# A nanobody against an exo-β-D-glucosaminidase Ig-fold domain

The surface this nanobody covers is mostly β-strand and adjoining loop, with glutamates lying among hydrophobic side chains. It belongs to a Bacteroidales protein containing an exo-β-D-glucosaminidase Ig-fold domain.

Target sequence: MPKAEVEFEYSISNDSEGAEFEVIVHNPTDKIAFFMEFILSDKVSGEPVLPVFWNDNYISLLPGETRILKGTAKDNRAEQMEILMQGYNLDN

Starting nanobody: QVQLQESGGGLVQAGGSLRLSCAASGSISKFNNLDWDRQAPGKQRELVATITRRDVTSYADSVKGRFTISRDNAKNTVYLQMNSLKPEDTAVYYCNARKNRNNYRVDSYWGQGTQVTVSS

Structure prediction before any mutation:
């Protein structure tokens, strides 16, 4: 399987009701990036933050494609959160 | 592997300015984030500023409007311009480079730090 390498950035904001987040992901390679999962993780515990709702996830990107993912979480401690990624064929 | 070396720290009076530099031993253009953190005596390390690969910047509330992060990919150097310094800015300042990896991992590379002391 040919390997891709993707780039992503994210933002997380919060209020008393929970956290909202957005991921921008781009495939600058000439390979298809398959089946990328993004998770919201607690930086302190190292565990996934749950529950979460994503408008899209487990995405694949064609060469040069950019995608925006959005989500929410009930936990509102945005300063303790990070977004991590795993993909099927990534050299990242 | 990249090695990071901070410089530009020192003693300055309140209201003054300093410019920190972070020289990298290799390309910085590949990292998803380049950060400045600081740690004051007896306190936890805190994020001060970050710049993304696409030049999007973010700052801690305590430094907004006073500090500016920037980078020069050709020189493999990250900068922190610190203006209107206050005694509470006294800390060791660290440069950090982060690369998002597959398998839910982030590689992180830290410098050794440079002392900034702001006297009243």
């Amino acid at each position: 399987m040919p390997k891709a390498e993707v780039e992503f950035e994210y933002s997380i904001s919060n209020d008393s009701e929970g956290a909202e987040f957005e991921v921008i992901v781009h495939n600058p390679t000439d390979k298809i990036a398959f089946f990328m999962e993004f998770i919201l993780s607690d930086k302190v515990s190292g565990e996934p933050v749950l529950p979460v709702f994503w408008n899209d996830n487990y995405i694949s990107l064609l060469p040069g494609e950019t995608r925006i993912l959005k989500g929410t979480a009930k936990d509102n401690r945005a300063e303790q959160m990070e977004i991590l990624m795993q993909g099927y064929n990534l050299d990242n | 592997q990249v090695q990071l070396q901070e410089s530009g720290g020192g003693l300055v009076q309140a209201g003054g300015s300093l410019r920190l530099s972070c020289a990298a031993s290799g390309s910085i253009s590949k990292f998803n984030n380049l950060d400045w953190d600081r740690q004051a005596p007896g306190k936890q390390r805190e994020l001060v500023a970050t710049i993304t690969r696409r030049d999007v910047t973010s700052y801690a509330d305590s430094v907004k409007g006073r500090f500016t992060i920037s980078r020069d990919n050709a020189k493999n150097t990250v900068y922190l311009q610190m203006n209107s310094l206050k005694p509470e800015d006294t800390a060791v300042y660290y440069c950090n480079a982060r690369k998002n990896r597959n398998n839910y991992r982030v590689d992180s590379y830290w410098g050794q730090g440079t002392q900034v002391t702001v006297s009243s």

All structures and binding changes here come from computation, with none observed experimentally. Numbering runs sequentially along each chain, without an antibody scheme.

Initially, the binder's CDR2 arginines, R53 and R54, pair with target E7 and E9. In CDR3, N103 and Y104 form backbone hydrogen bonds with target M85. Each variant is compared with the parent sequence, the best design up to that point.

## CDR3 and the CDR2 arginines

With S58→N and N102→V, predicted affinity falls. N58 adds a hydrogen bond to the backbone of target I12 and contacts with A78 and E79. V102 trades hydrogen bonds to the target's G87 and L90 backbone for contact along L90, D91 and N92. The binder shifts and both CDR2 salt bridges break, which may outweigh the gains.

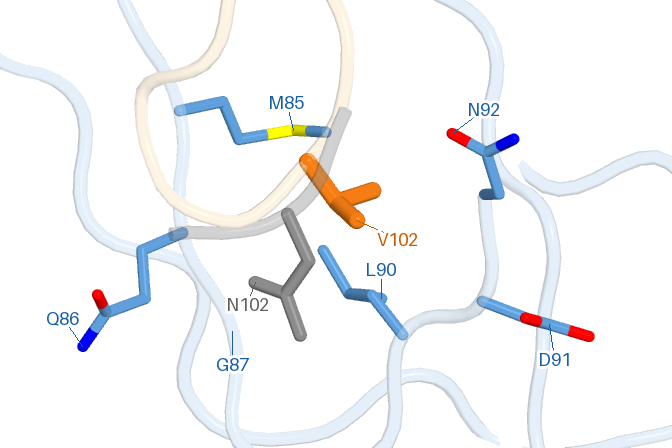
N102→V near target G87, L90 and N92, with the old side chain gray, the new one orange and target residues blue. Here and below, any dashes link polar atoms that lie close in one sampled model; the text goes by what most predictions agree on, which may be fewer bonds.

Combining N100→G, R101→Y and N103→Y gives a much poorer predicted binder. The original residues meet target F8, N92 and M85, respectively. The variant has no reliable placement, so the loss cannot be traced to one contact.

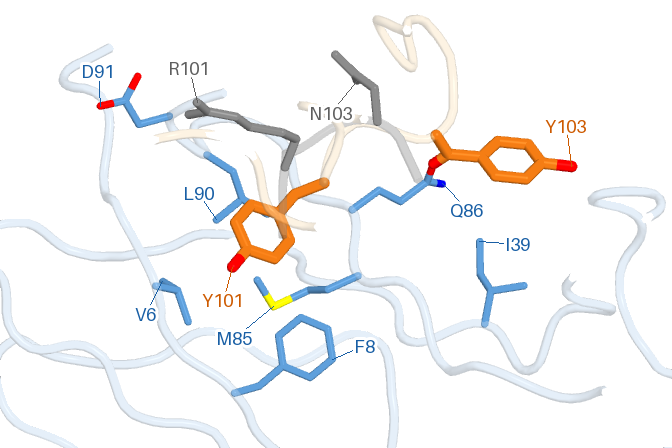
R101→Y and N103→Y with target F8, M85 and L90.

Predicted affinity drops sharply with R53→N, N102→I and Y104→F. The mutations remove the charge that pairs with target E7, the amide beside G87 and L90, and the hydroxyl facing E37. How the replacements sit is uncertain.

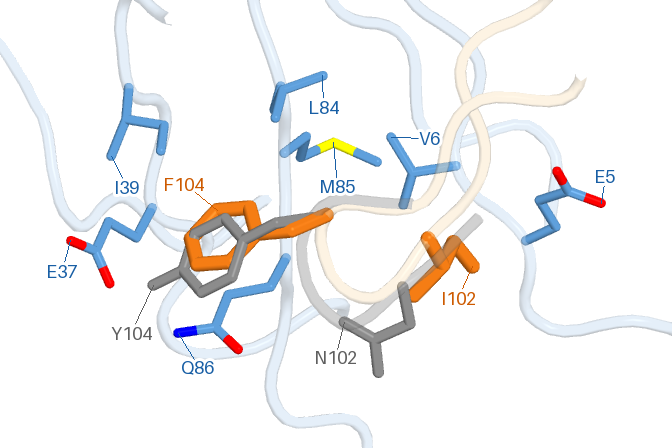
Y104→F and N102→I with target E37, I39 and L84.

The N100→M, R101→Q variant is a poorer predicted binder. Methionine reaches target F8 and Y10 but lacks asparagine's hydrogen bond to the F8 backbone, while Q101 only grazes N92. A new salt bridge from binder R98 to target E82 apparently does not compensate.

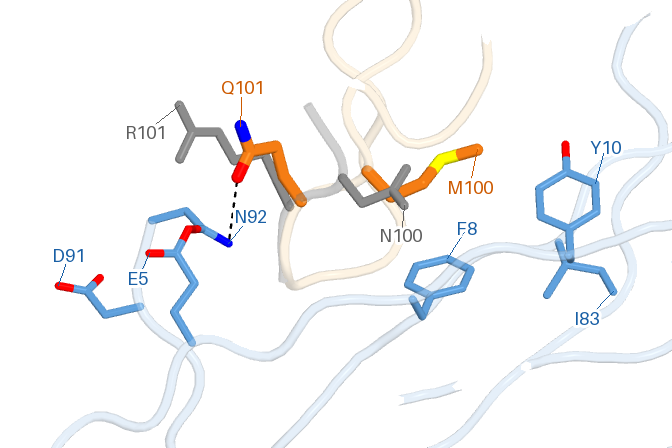
N100→M and R101→Q near target F8, Y10 and N92.

R54→D, N102→S and Y104→H together lower predicted affinity greatly. D54 puts a negative charge beside target E9, replacing attraction with likely repulsion. S102 loses the hydrogen bonds to target G87 and L90, and H104 keeps its backbone bond to M85 but no longer reaches E37 or I39.

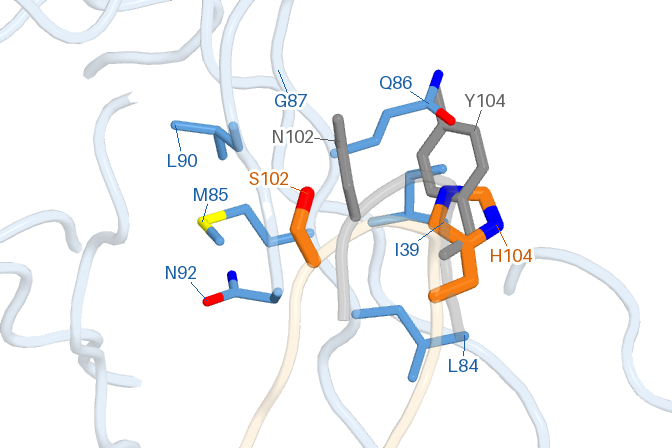
Y104→H and N102→S near target I39, M85 and L90.

With R53→S, S58→N and N102→V, predicted affinity rises, and this variant becomes the parent sequence. The binder shifts: N58 bonds to the backbone of target I12, V102 lies along L90 to N92, and binder D35 and T50 engage target K43. S53 gives up the salt bridge to target E7 and makes little contact.

Only R53→S separates this variant from the first, so serine makes the difference in this background. A plausible reading is that the shifted position suits a small side chain better than an arginine deprived of its partner.

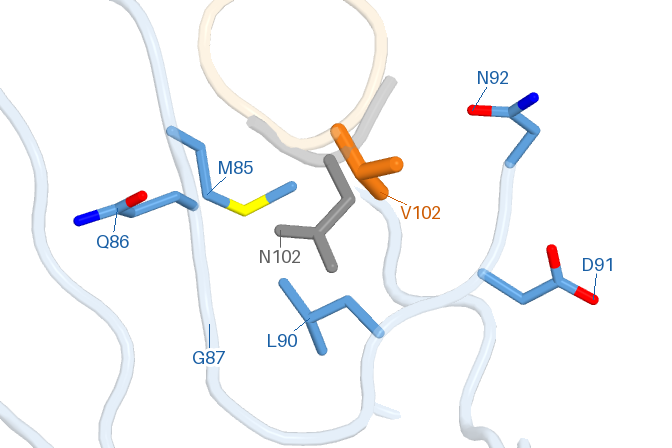
N102→V beside target L90, D91 and N92.

Y104→M with R105→L makes a far poorer predicted binder. In the parent sequence, Y104 hydrogen-bonds to target E37 and Q86. Methionine keeps contact with I39 and L84 but supplies neither bond, and the closer contact of L105 with target N92 seems a poor exchange.

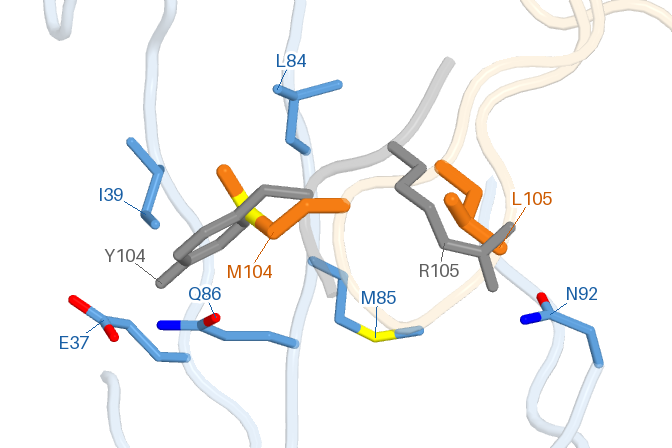
Y104→M and R105→L with target E37, I39 and N92.

## CDR1, position 58 and the flanks of CDR3

Predicted affinity falls steeply for N32→E, N58→G and R98→N. The parent residues bond to the target's F8 backbone, I12 backbone and E82 carboxylate, respectively. Losing those side chains and adding negative charge near an acidic surface could both matter, but no dependable complex emerges.

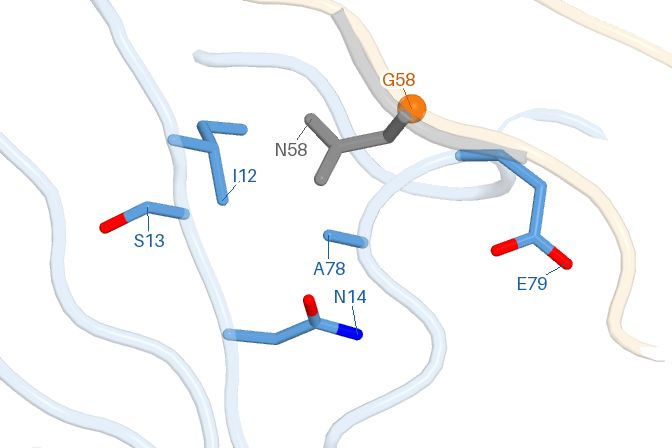
N58→G near target I12, A78 and E79, with the variant laid onto the parent's pose.

V102→L and Y104→T also bring a large fall in predicted affinity. Leucine adds bulk where valine meets target L90 to N92, and threonine is probably too short to span E37, I39 and L84 as tyrosine does. The variant's position remains unresolved.

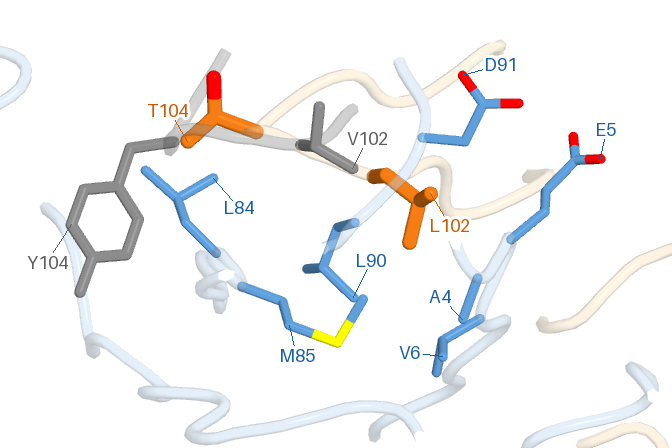
V102→L and Y104→T with target L84, M85 and L90.

The variant carrying N32→A, N58→F and Y104→G is a much poorer predicted binder. It removes the amides that bond to the target backbone at F8 and I12, along with the ring lying over I39 and L84. It cannot be placed with confidence.

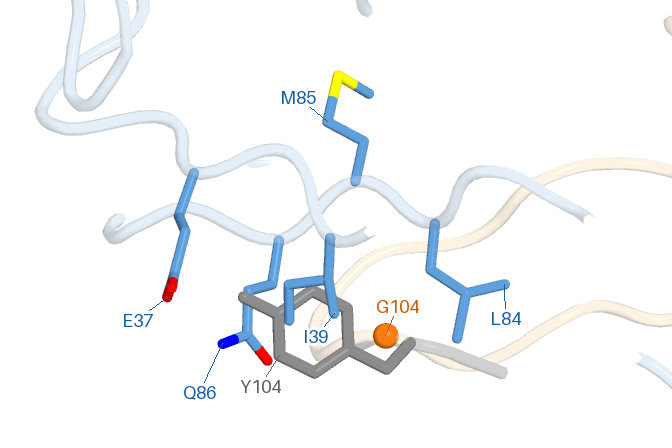
Y104→G with target E37, I39 and L84.

N33→A, S53→R and N58→T send predicted affinity far down. R53 recovers its salt bridge to target E7, but the binder moves, T58 makes no lasting contact, and binder D35 and T50 release target K43. Recovering one salt bridge thus need not improve the whole interface.

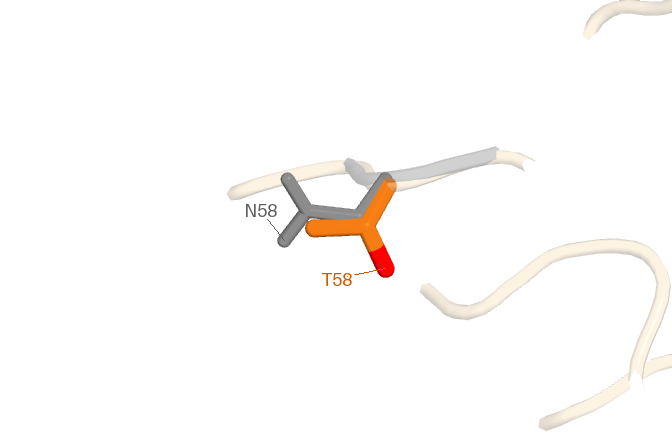
N58→T with the parent laid onto the new pose, where no target residue is close enough to draw.

For N58→T, R105→E and V106→P, predicted affinity is again much lower. Threonine replaces the amide that bonds to target I12, glutamate reverses a charge near target N92, and proline may distort the backbone where V106 meets target L84. Without a trustworthy structure, these remain possibilities.

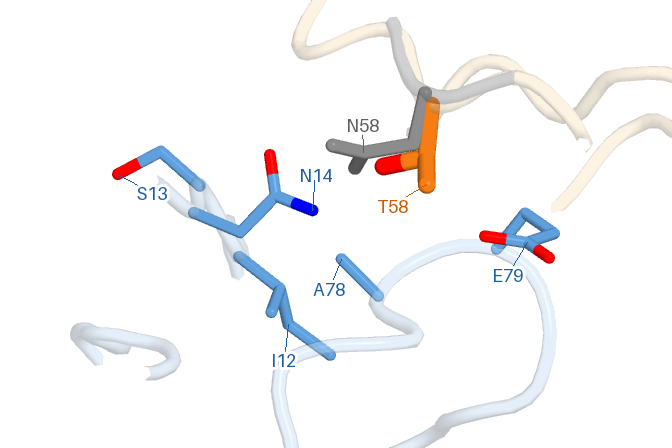
N58→T near target I12, A78 and E79, with the variant superimposed on the parent's pose.

## Contacts along the target's strands

N32→F, S53→Y and N103→I yield a far poorer predicted binder. Large rings replace the amide bonded to target F8 and the small serine near E9 and Y10, while a branched residue enters opposite M85. Crowding is conceivable, though the binding arrangement is uncertain.

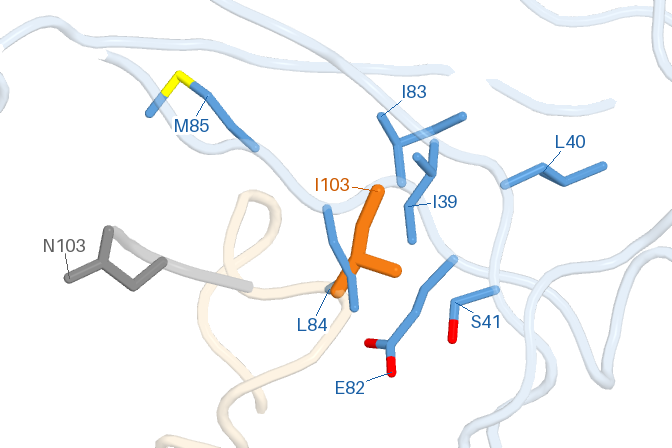
N103→I near target I83, L84 and M85, with the variant laid onto the parent's pose.

With R54→K and N103→D, predicted affinity falls a long way. Lysine loses arginine's contact with target E9 but forms a salt bridge to E22, and D103 keeps the backbone bond to M85. Hydrogen bonds from binder T50 to target K43 and binder T52 to target Y10 disappear. These mixed changes do not readily explain so large a drop.

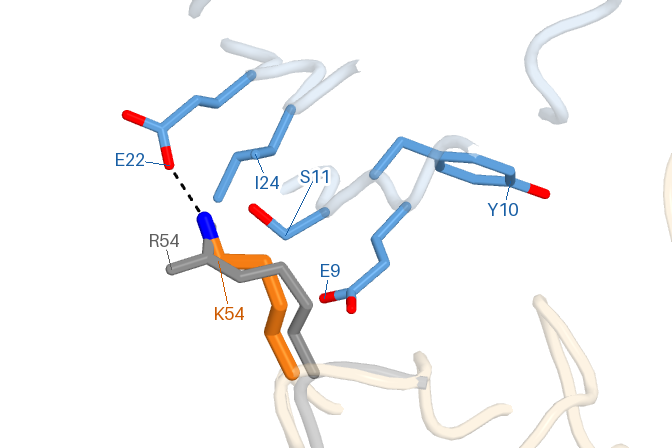
R54→K among target E9, E22 and I24.

R54→Q with N103→T likewise cuts predicted affinity heavily. Glutamine removes a positive charge near target E9 and I24, and threonine adds branching opposite target M85. No convincing placement is available to separate their effects.

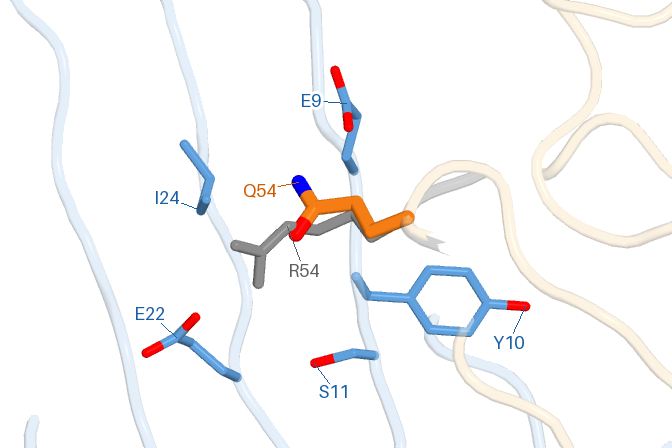
R54→Q near target E9, E22 and I24, with the variant overlaid on the parent's pose.

N33→S and Y104→W give a better predicted binder, which becomes the parent sequence. S33, like the asparagine, only brushes target Y10 and K43. Tryptophan loses the hydrogen bonds to target E37 and Q86 but covers the same residues and keeps the M85 backbone bond, suggesting that a large ring can serve without a hydroxyl. Binder N32 also gains contact with target Y10, and binder N100 bonds to target E82.

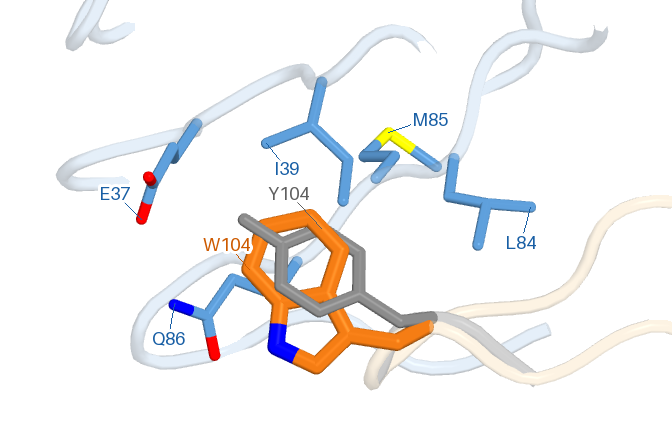
Y104→W against target E37, I39, L84 and Q86.

With V56→T, N100→A and W104→Y, predicted affinity rises, and all three mutations are kept. Threonine resembles valine in shape and stays against target S11, while adding a hydrogen bond to the I12 backbone. A100 still touches target F8 but gives up bonds to E82 and I83, and Y104 regains its bond to target E37. Binder S53 and R54 now bond to the target's Y10 backbone. Closer pairing of CDR2 with this strand may explain the gain, though no mutation is isolated.

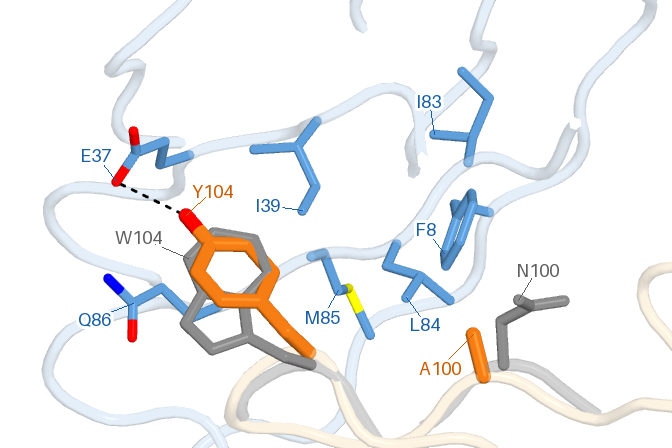
W104→Y and N100→A with target F8, E37 and L84.

## The interface as a whole

This variant is the best overall, a far better predicted binder than the start, with a confidently modelled interface. Its net mutations are N33→S, R53→S, V56→T, S58→N, N100→A and N102→V.

Final nanobody: QVQLQESGGGLVQAGGSLRLSCAASGSISKFNSLDWDRQAPGKQRELVATITSRDTTNYADSVKGRFTISRDNAKNTVYLQMNSLKPEDTAVYYCNARKARVNYRVDSYWGQGTQVTVSS

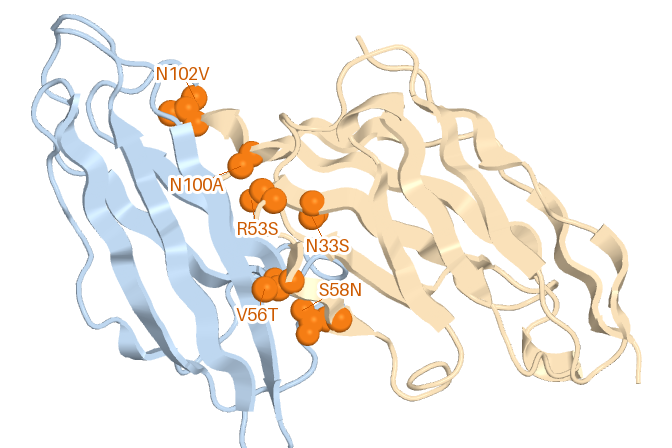
The final complex, with the target pale blue, the binder pale orange and side chains that differ from the start as orange spheres.

The predictions favor a binder that hydrogen-bonds to the target's backbone in two regions. Along target F8 to I12, this means N32, T52, T56 and N58, a small serine at 53, and an arginine at 54 that reaches target E22. At target M85, it means backbone pairing from binder positions 103 and 104, with asparagine at 103 and tyrosine or tryptophan at 104 covering target E37, I39, L84 and Q86. Around these, binder D35 and T50 hold target K43, R98 pairs with target E82, and a compact valine at 102 meets the L90 loop.

The predictions disfavor arginine at 53 alongside N58 and V102. They also argue against smaller or nonaromatic residues at 104, added negative charge near the target's glutamates, and replacing N32, R54, N58 or N103. Those warnings come from combined mutations, so they are less certain for any single position.